A minibinder against Nodulation protein N

The surface that this binder covered on Nodulation protein N, from the Rhizobium/Agrobacterium group, had two parts: a helical stretch with exposed leucines and a glutamate, and a patch of strands and loops bearing tryptophan, histidine and arginine side chains. All structures and outcomes here were computed rather than measured, so every effect on binding is a prediction.

Target sequence: MRSNPWSEMEGRHLGLGRWHHITQSTVETYARLTYDEQYLHVDLLRATEKFGGTIVHGFYLLSLLPDAVFELTKPLQETHTYMFYGHDEVRVHFPVLTGSHVRYDLTVVKVTLLKPHMYRLDVDAKLEVQGRDRHAVTCRYLSVVSRN

Starting binder, 67 residues: QDLYVEQKDDGAFILYDKNGNIVATGPSSGVPADNASEEELRKFAKEGDMLRKQLADAIKAYREAHQ

Folding the sequences together gives this model.
């Protein structure tokens, strides 16, 4: 039990995840899956008139967090199971239009040993939108990671 | 409903009226490659913004012309 690669990540800026292109077709798929088919997500004519385009669900944007965490915690990701624990202080600062490219910027802020080979990982997350100079989403993303 | 919109994932659109007449189109610019550079992604974002504006402007012009 001398080394703990998770604890060594505490305070570390993990970096930037991959870009995701959010298309109308993926938003419509998400809308059907989650039963949130409000007009602002799926009615191109009406949403374009009111907002300049359709809007990506806030929860869809949050759902992209695991991909960024998995990418940025390799190779540990390959030998561990991640269980969602929670989000703290979620804010959506402005609506994200469909057609946008987005990615997360992640920093590990705390690592808590729960029991041997099981840790709580607290990550500050900031969603970047290409072409915008502010983050659309900020939160603290909480996972429990355990060795397979 | 007096207008209908079709739009592809790359932003290209067709706006048509209730009789099927084309009112406006916006050309396809394609989607960036999976390994696109930051510069390429900025260009795509700008083109997407332009297409969304073109569609919104076309809808507005149609409504002004047809009350």
């Amino acid at each position: 039990m001398r080394s703990n690669p998770w604890s060594e990540m505490e305070g570390r800026h993990l970096g930037l995840g991959r870009w995701h292109h959010i298309t109308q077709s993926t938003v419509e798929t998400y809308a059907r899956l989650t039963y949130d088919e409000q007009y602002l997500h799926v009615d191109l004519l009406r949403a374009t008139e009111k907002f300049g385009g359709t809007i990506v669900h806030g929860f869809y944007l949050l759902s992209l967090l695991p991909d960024a965490v998995f990418e940025l915690t390799k190779p540990l990701q390959e030998t561990h199971t991640y269980m969602f624990y929670g989000h703290d202080e979620v804010r959506v600062h402005f609506p994200v239009l469909t057609g946008s490219h987005v990615r997360y910027d992640l920093t590990v802020v705390k690592v808590t040993l729960l029991k041997p080979h099981m840790y709580r990982l607290d990550v500050d997350a900031k969603l970047e939108v290409q072409g915008r100079d502010r983050h659309a989403v900020t939160c603290r993303y909480l996972s429990v990671v355990s060795r397979n | 409903q007096d207008l209908y919109v079709e739009q592809k994932d790359d932003g290209a659109f067709i706006l048509y009226d209730k009789n099927g007449n084309i009112v406006a189109t916006g050309p396809s610019s394609g989607v960036p490659a999976d390994n696109a550079s930051e510069e390429e992604l900025r260009k795509f974002a700008k083109e997407g913004d332009m297409l969304r504006k073109q569609l919104a402007d076309a809808i507005k012009a149609y409504r002004e012309a047809h009350q």

Along the target's helical stretch, binder L3 and V5, on the first strand, lay against target L45, with V5 also reaching target L44. From the binder's helix, L55 met target T48, I59 nestled among target L45, T48 and E49, and R63 formed a salt bridge with E49. Earlier in that helix, binder E38, L41, F44 and A45 covered the patch around target W19, H101, R103 and Q130. Between these groups, binder R52 engaged the target loop at L97 and T98. Each variant changed the binder alone and was built on, and compared with, the best design so far.

The Y4R+R63K changes seemed to hurt predicted binding. Binder position 4, on the first strand, had no lasting target contact with either side chain, and K63 kept the salt bridge to target E49, so the contacts did not explain the loss.

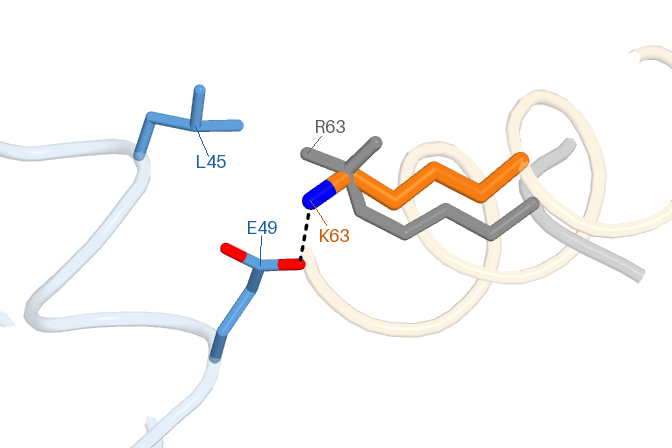
R63K beside target L45 and E49, with the old side chain in gray, the new one in orange and target residues in blue. Here and below, any dashes link polar atoms that lie close in one sampled model; some don't hold up in repeat predictions, and the text doesn't count them.

R42K+H66N likely left complex formation unaffected. Both positions lay on the binder's helix, where residue 42 only grazed target Q130 and residue 66 made no stable contact, before or after. Binder L55 picked up packing against target L44 without evident benefit, and the starting design stayed.

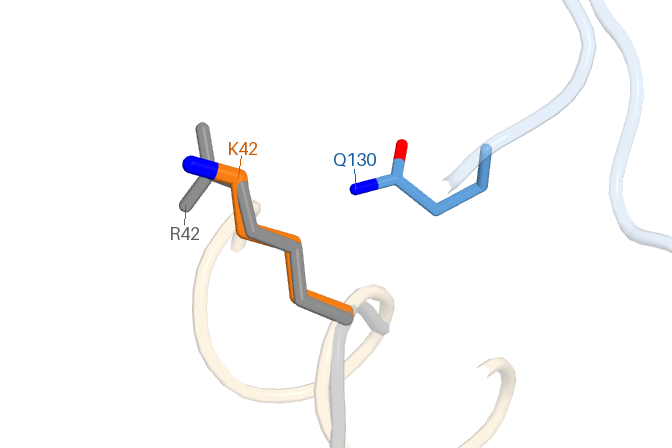
R42K near target Q130.

Predicted binding after E38N+I59V was, tentatively, reduced, and the binder could not be placed reliably. Binder E38 had hydrogen-bonded to target W19 and the Q130 backbone and paired with target R103. Asparagine is shorter and uncharged, while valine at 59 offers less surface to the target helix, so either change could have been responsible.

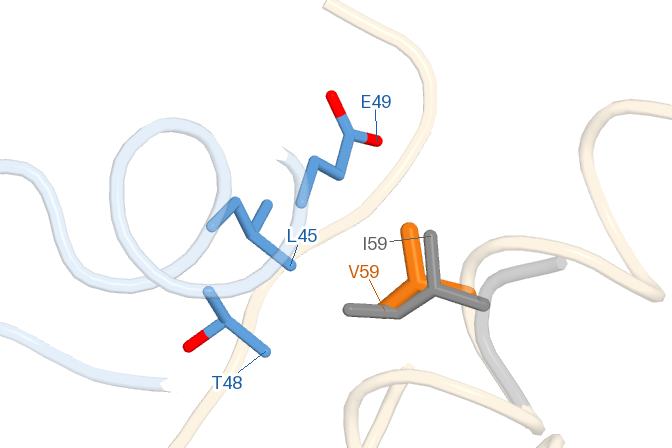
I59V with target L45, T48 and E49.

In the models, A56R appeared to boost binding greatly. The alanine, on the binder's helix, had scarcely reached target T48. Arginine packed against target T48, E49 and G52 and hydrogen-bonded to the backbone of T48, E49 and K50. Carbonyls near the end of a helix often lack partners, and reaching them plausibly explained the gain in this background. A56R was carried forward.

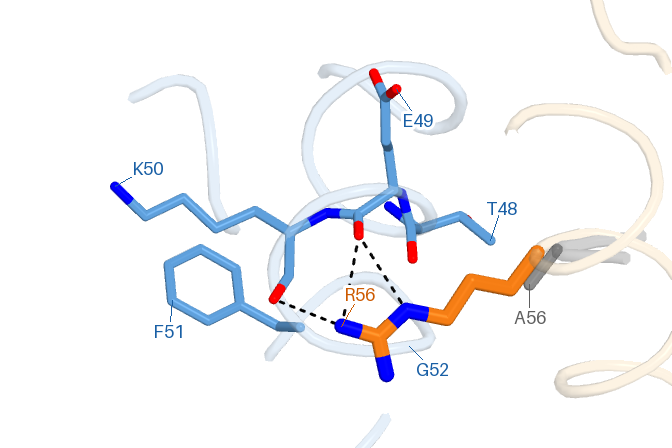
A56R with target T48, E49, K50, F51 and G52.

Q7F+R42V yielded a binder expected to grip the target less firmly than the best design so far. On the first strand, binder F7 kept the glutamine's contact with target L44 and added target Q24, binder D9 gained a hydrogen bond to the target S25 backbone, and position 42 still brushed target Q130. None of that explained a loss, although valine's poor fit to helices may have contributed.

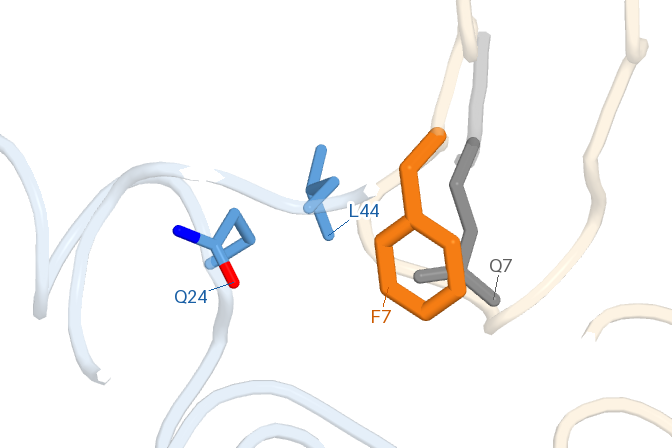
Q7F with target Q24 and L44.

For the A12S variant, computed affinity stayed about level. Neither side chain at this position on the binder's second strand made steady contact with the target, and the change was not kept.

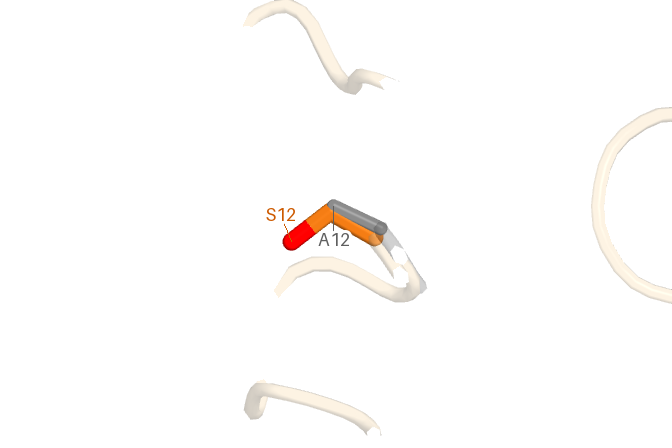
A12S, with no target residue close enough to be drawn.

The D9G+R42F+R56M changes seemed to hurt predicted binding badly, leaving no dependable pose. Glycine removed the binder loop side chain that had rested on target T23, and methionine could not donate R56's hydrogen bonds to the target backbone. A bulky ring also arrived at peripheral position 42, so the damage could not be assigned to one change.

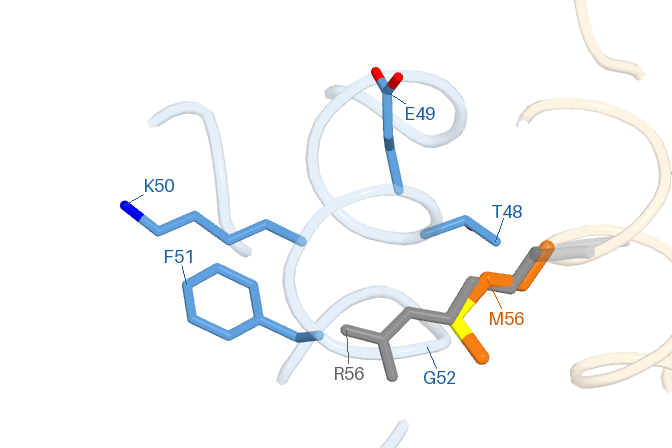
R56M with the target segment from T48 to G52.

R52A likely disfavored complex formation, and by a large margin, with no trustworthy placement of the binder. From the middle of the binder's helix, R52 had lain against target L97 and hydrogen-bonded to the T98 backbone. Alanine can do neither at that distance, and since this was the only change, the arginine appeared to be an anchor.

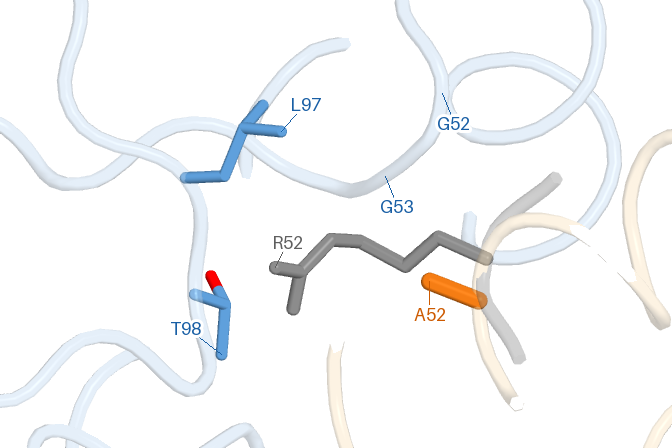
R52A with target G52, G53, L97 and T98.

Modelled binding after M50E was, tentatively, unchanged. This position on the binder's helix had no persistent target contact as methionine or glutamate, which probably explained why a new charge mattered so little. The methionine stayed.

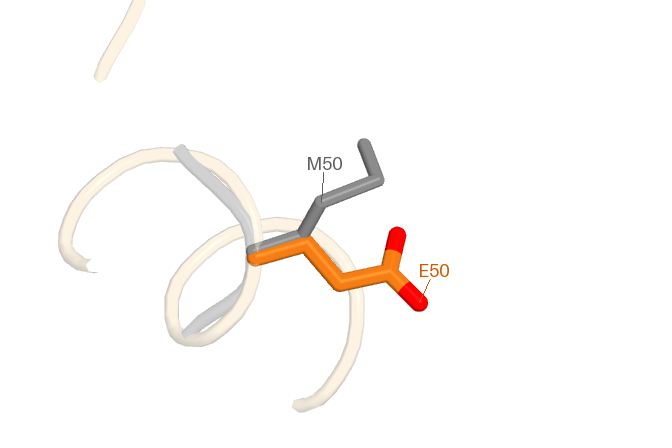
M50E, with no target residue near enough to be shown.

V31Q+I59H appeared to compromise predicted binding severely, and the complex had no reliable arrangement. Binder V31, in a loop, had rested on target H21, and binder I59 had fitted against target L45, T48 and E49. Both changes put polar groups where aliphatic side chains had packed, a plausible cost at either site.

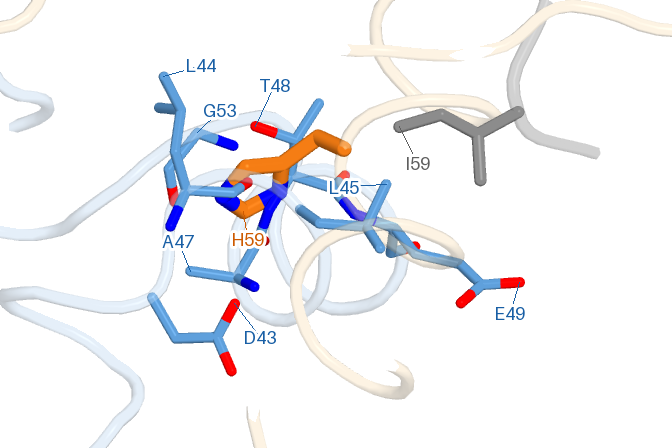
I59H, laid onto the earlier design's pose, with target residues including L44, L45, T48 and E49.

L3G+R56I yielded a binder predicted to hold the target far less firmly. Glycine gave up most of the packing on target L45, and isoleucine lost the backbone hydrogen bonds, only skimming target T48 and G52. Farther away, binder V31 and F44 left target H21 and binder E38 lost its bond to target W19, although binder D9 gained one to target T23. The pair seemed to disturb the fit well beyond their own sites.

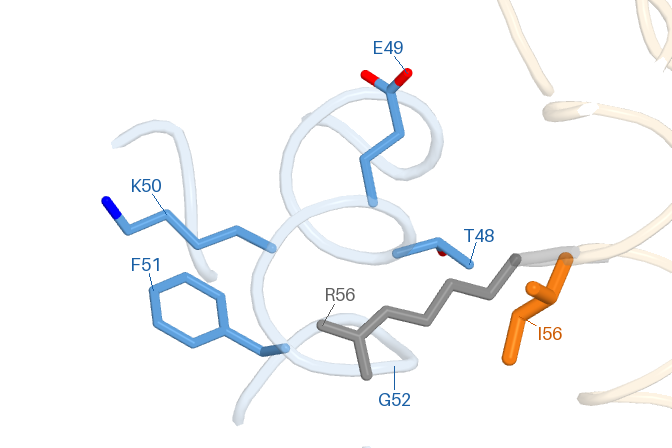
R56I with target T48, E49, K50, F51 and G52.

For the D9E+A33S+R56A variant, computed affinity fell sharply. Binder E9 lay on target T23 as the aspartate had, and loop position 33 remained without a steady partner. The visible loss was at 56, where alanine merely brushed target T48 and G52, but the combined changes could not establish that as the cause.

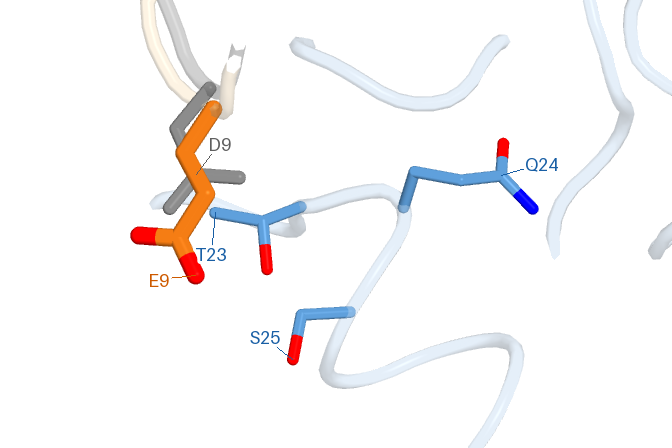
D9E with target T23, Q24 and S25.

The D9E+G11M changes seemed to help predicted binding. Binder E9 kept the contact with target T23, and M11, on the second strand, lightly touched target T98 and G99, where glycine had made no steady contact. Binder D49 also gained a salt bridge to target R132, though that arginine now lay near the like charge of binder R52. The added surface or the new bridge may have helped, but neither change was isolated. Both were carried forward.

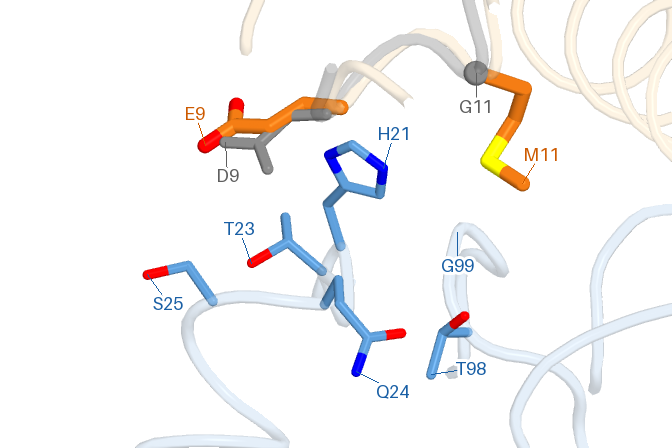
D9E+G11M with target H21, T23, Q24, S25, T98 and G99.

L15D+R52D likely disfavored complex formation strongly, and no credible pose emerged. Aspartate at 52 lacked the arginine's reach and its hydrogen-bond donors for the target L97 and T98 loop, and having target R132 nearby evidently did not rescue the variant. Binder L15 had only grazed target L45, but a charge on that second strand may also have unsettled the binder's fold.

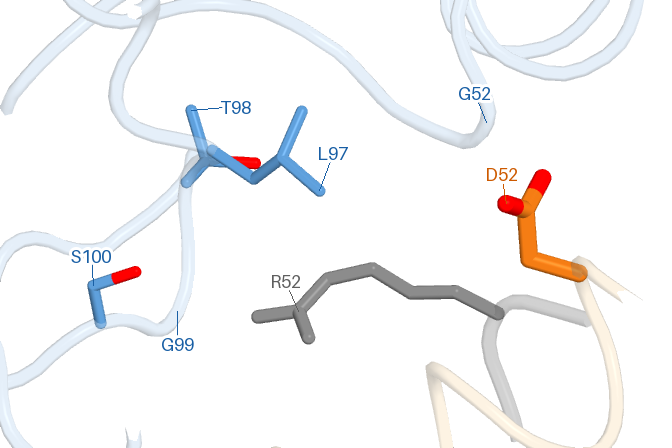
R52D, laid onto the earlier design's pose, with target G52 and L97 through S100.

Predicted binding after V5I+A12S+P27K was, tentatively, improved. Binder I5 covered target L44 and L45 as valine had, while positions 12 and 27, the latter in a loop, still had no steady target contact. Binder R63 lost some packing on target E49 but kept its salt bridge. A slightly larger aliphatic group on the leucines was a reasonable explanation, though an unproven one. All three changes were kept.

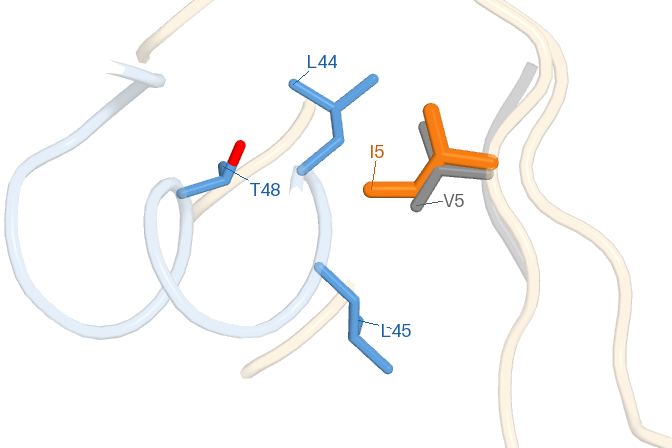
V5I with target L44, L45 and T48.

I5W+M11H+R52S appeared to compromise modelled binding heavily, and the binder's position became uncertain. Serine was presumably too short to replace R52 at target L97 and T98, consistent with the alanine result. Tryptophan may also have crowded target L44 and L45, while the effect of histidine near target T98 and G99 could not be separated out.

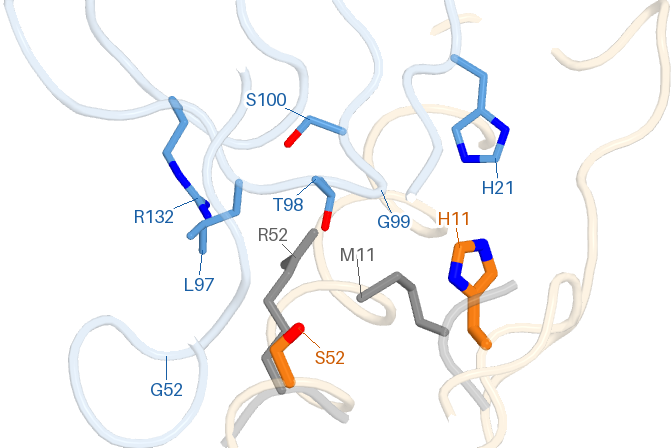
R52S+M11H, laid onto the earlier design's pose, with target residues including H21, L97, T98, G99 and R132.

E38M+L41P+R63F yielded a binder expected to grip far less firmly. Binder M38 and F63 still touched target W19 and E49, respectively, but the hydrogen bond to W19 and the salt bridges to target R103 and E49 were gone. Proline at 41 kept target Q130, lost target W19 and H101, and may have distorted the binder's helix. Binder V31 and F44 also came off target H21, and binder A45 off Q130, while binder R56 gained packing on E49.

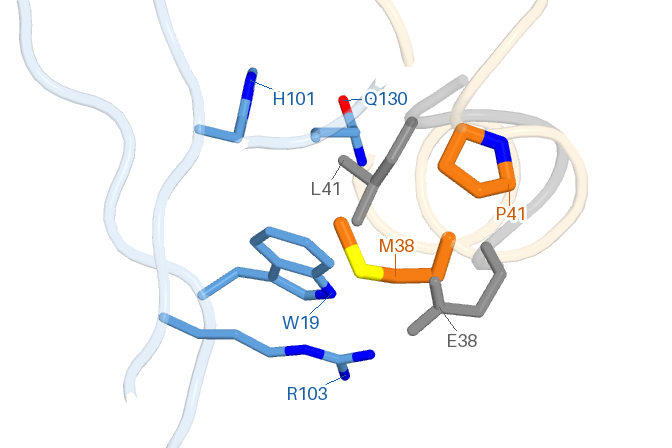
E38M+L41P with target W19, H101, R103 and Q130.

For the L3M+E9I+R63E variant, computed affinity fell steeply. Binder M3 and I9 preserved the packing on target L45 and T23, respectively. At 63, however, the salt bridge gave way to a glutamate beside target E49, and binder R56 lost its hydrogen bond to the target T48 backbone. Charge repulsion was the most natural reading, although R63E was not tested alone.

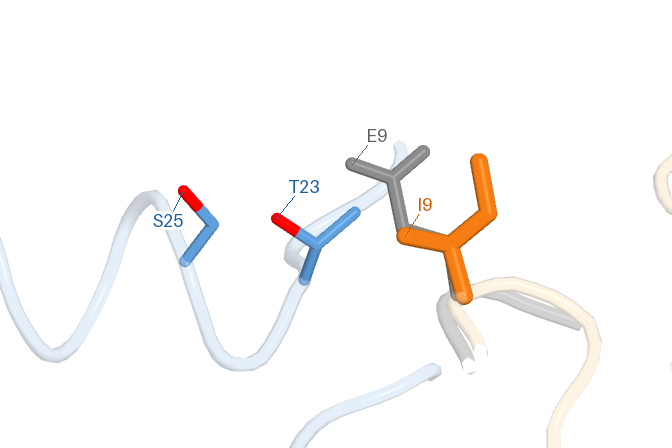
E9I with target T23 and S25.

The R56A change seemed to do almost nothing to predicted binding. Alanine lost the hydrogen bonds to the backbone of target T48, E49 and K50 and barely reached T48, so the contacts did not explain the tolerance. The arginine's value apparently depended on the rest of the binder, and the changes adopted since its arrival may have made it dispensable. This also cautioned against blaming position 56 alone for the earlier combined losses. R56 was retained.

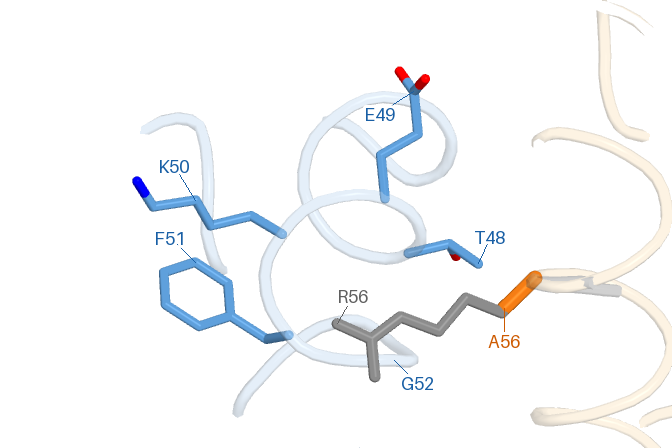
R56A with target T48, E49, K50, F51 and G52.

The best design overall carried V5I+D9E+G11M+A12S+P27K+A56R. It was predicted to bind far better than the starting design, and its interface was modelled with confidence.

Final binder: QDLYIEQKEDMSFILYDKNGNIVATGKSSGVPADNASEEELRKFAKEGDMLRKQLRDAIKAYREAHQ

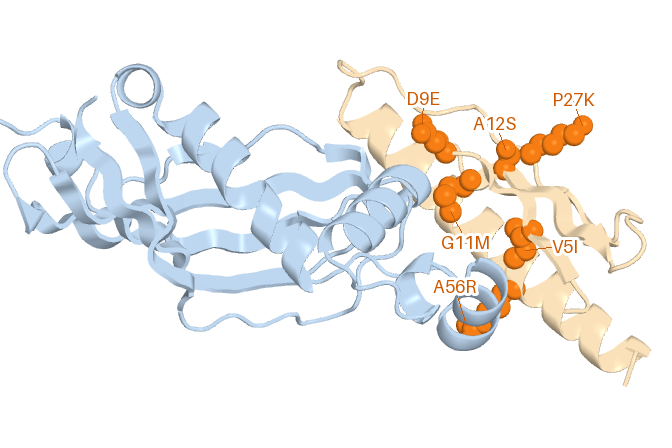
The whole final complex, with the target in pale blue, the binder in pale orange and side chains that differ from the start as orange spheres.

Taken together, the predictions favored a binder that spanned both patches and held the loop between them. The clearest requirement was arginine at binder position 52, lying on target L97 and bonding to the T98 backbone. Arginine at 56, reaching the backbone at the end of the target helix, gave a large gain in the starting design, although alanine served about as well in the final one.

The remaining preferences rested on combined changes and modelled contacts. On the target's helical stretch, the predictions favored aliphatic side chains at binder 3, 5 and 59 against target L44, L45 and T48, with arginine at 63 opposite target E49. On the other patch, they favored glutamate at binder 38 for target W19 and R103, and nonpolar binder V31, L41 and F44 over target H21, W19 and H101. Binder E9 and M11 were favored as a pair, accompanied by a bridge from binder D49 to target R132. The things to avoid were a short side chain at binder 52, a negative charge at 63, loss of the carboxylate at 38, proline in the helix, and glycine or polar groups at the nonpolar packing positions.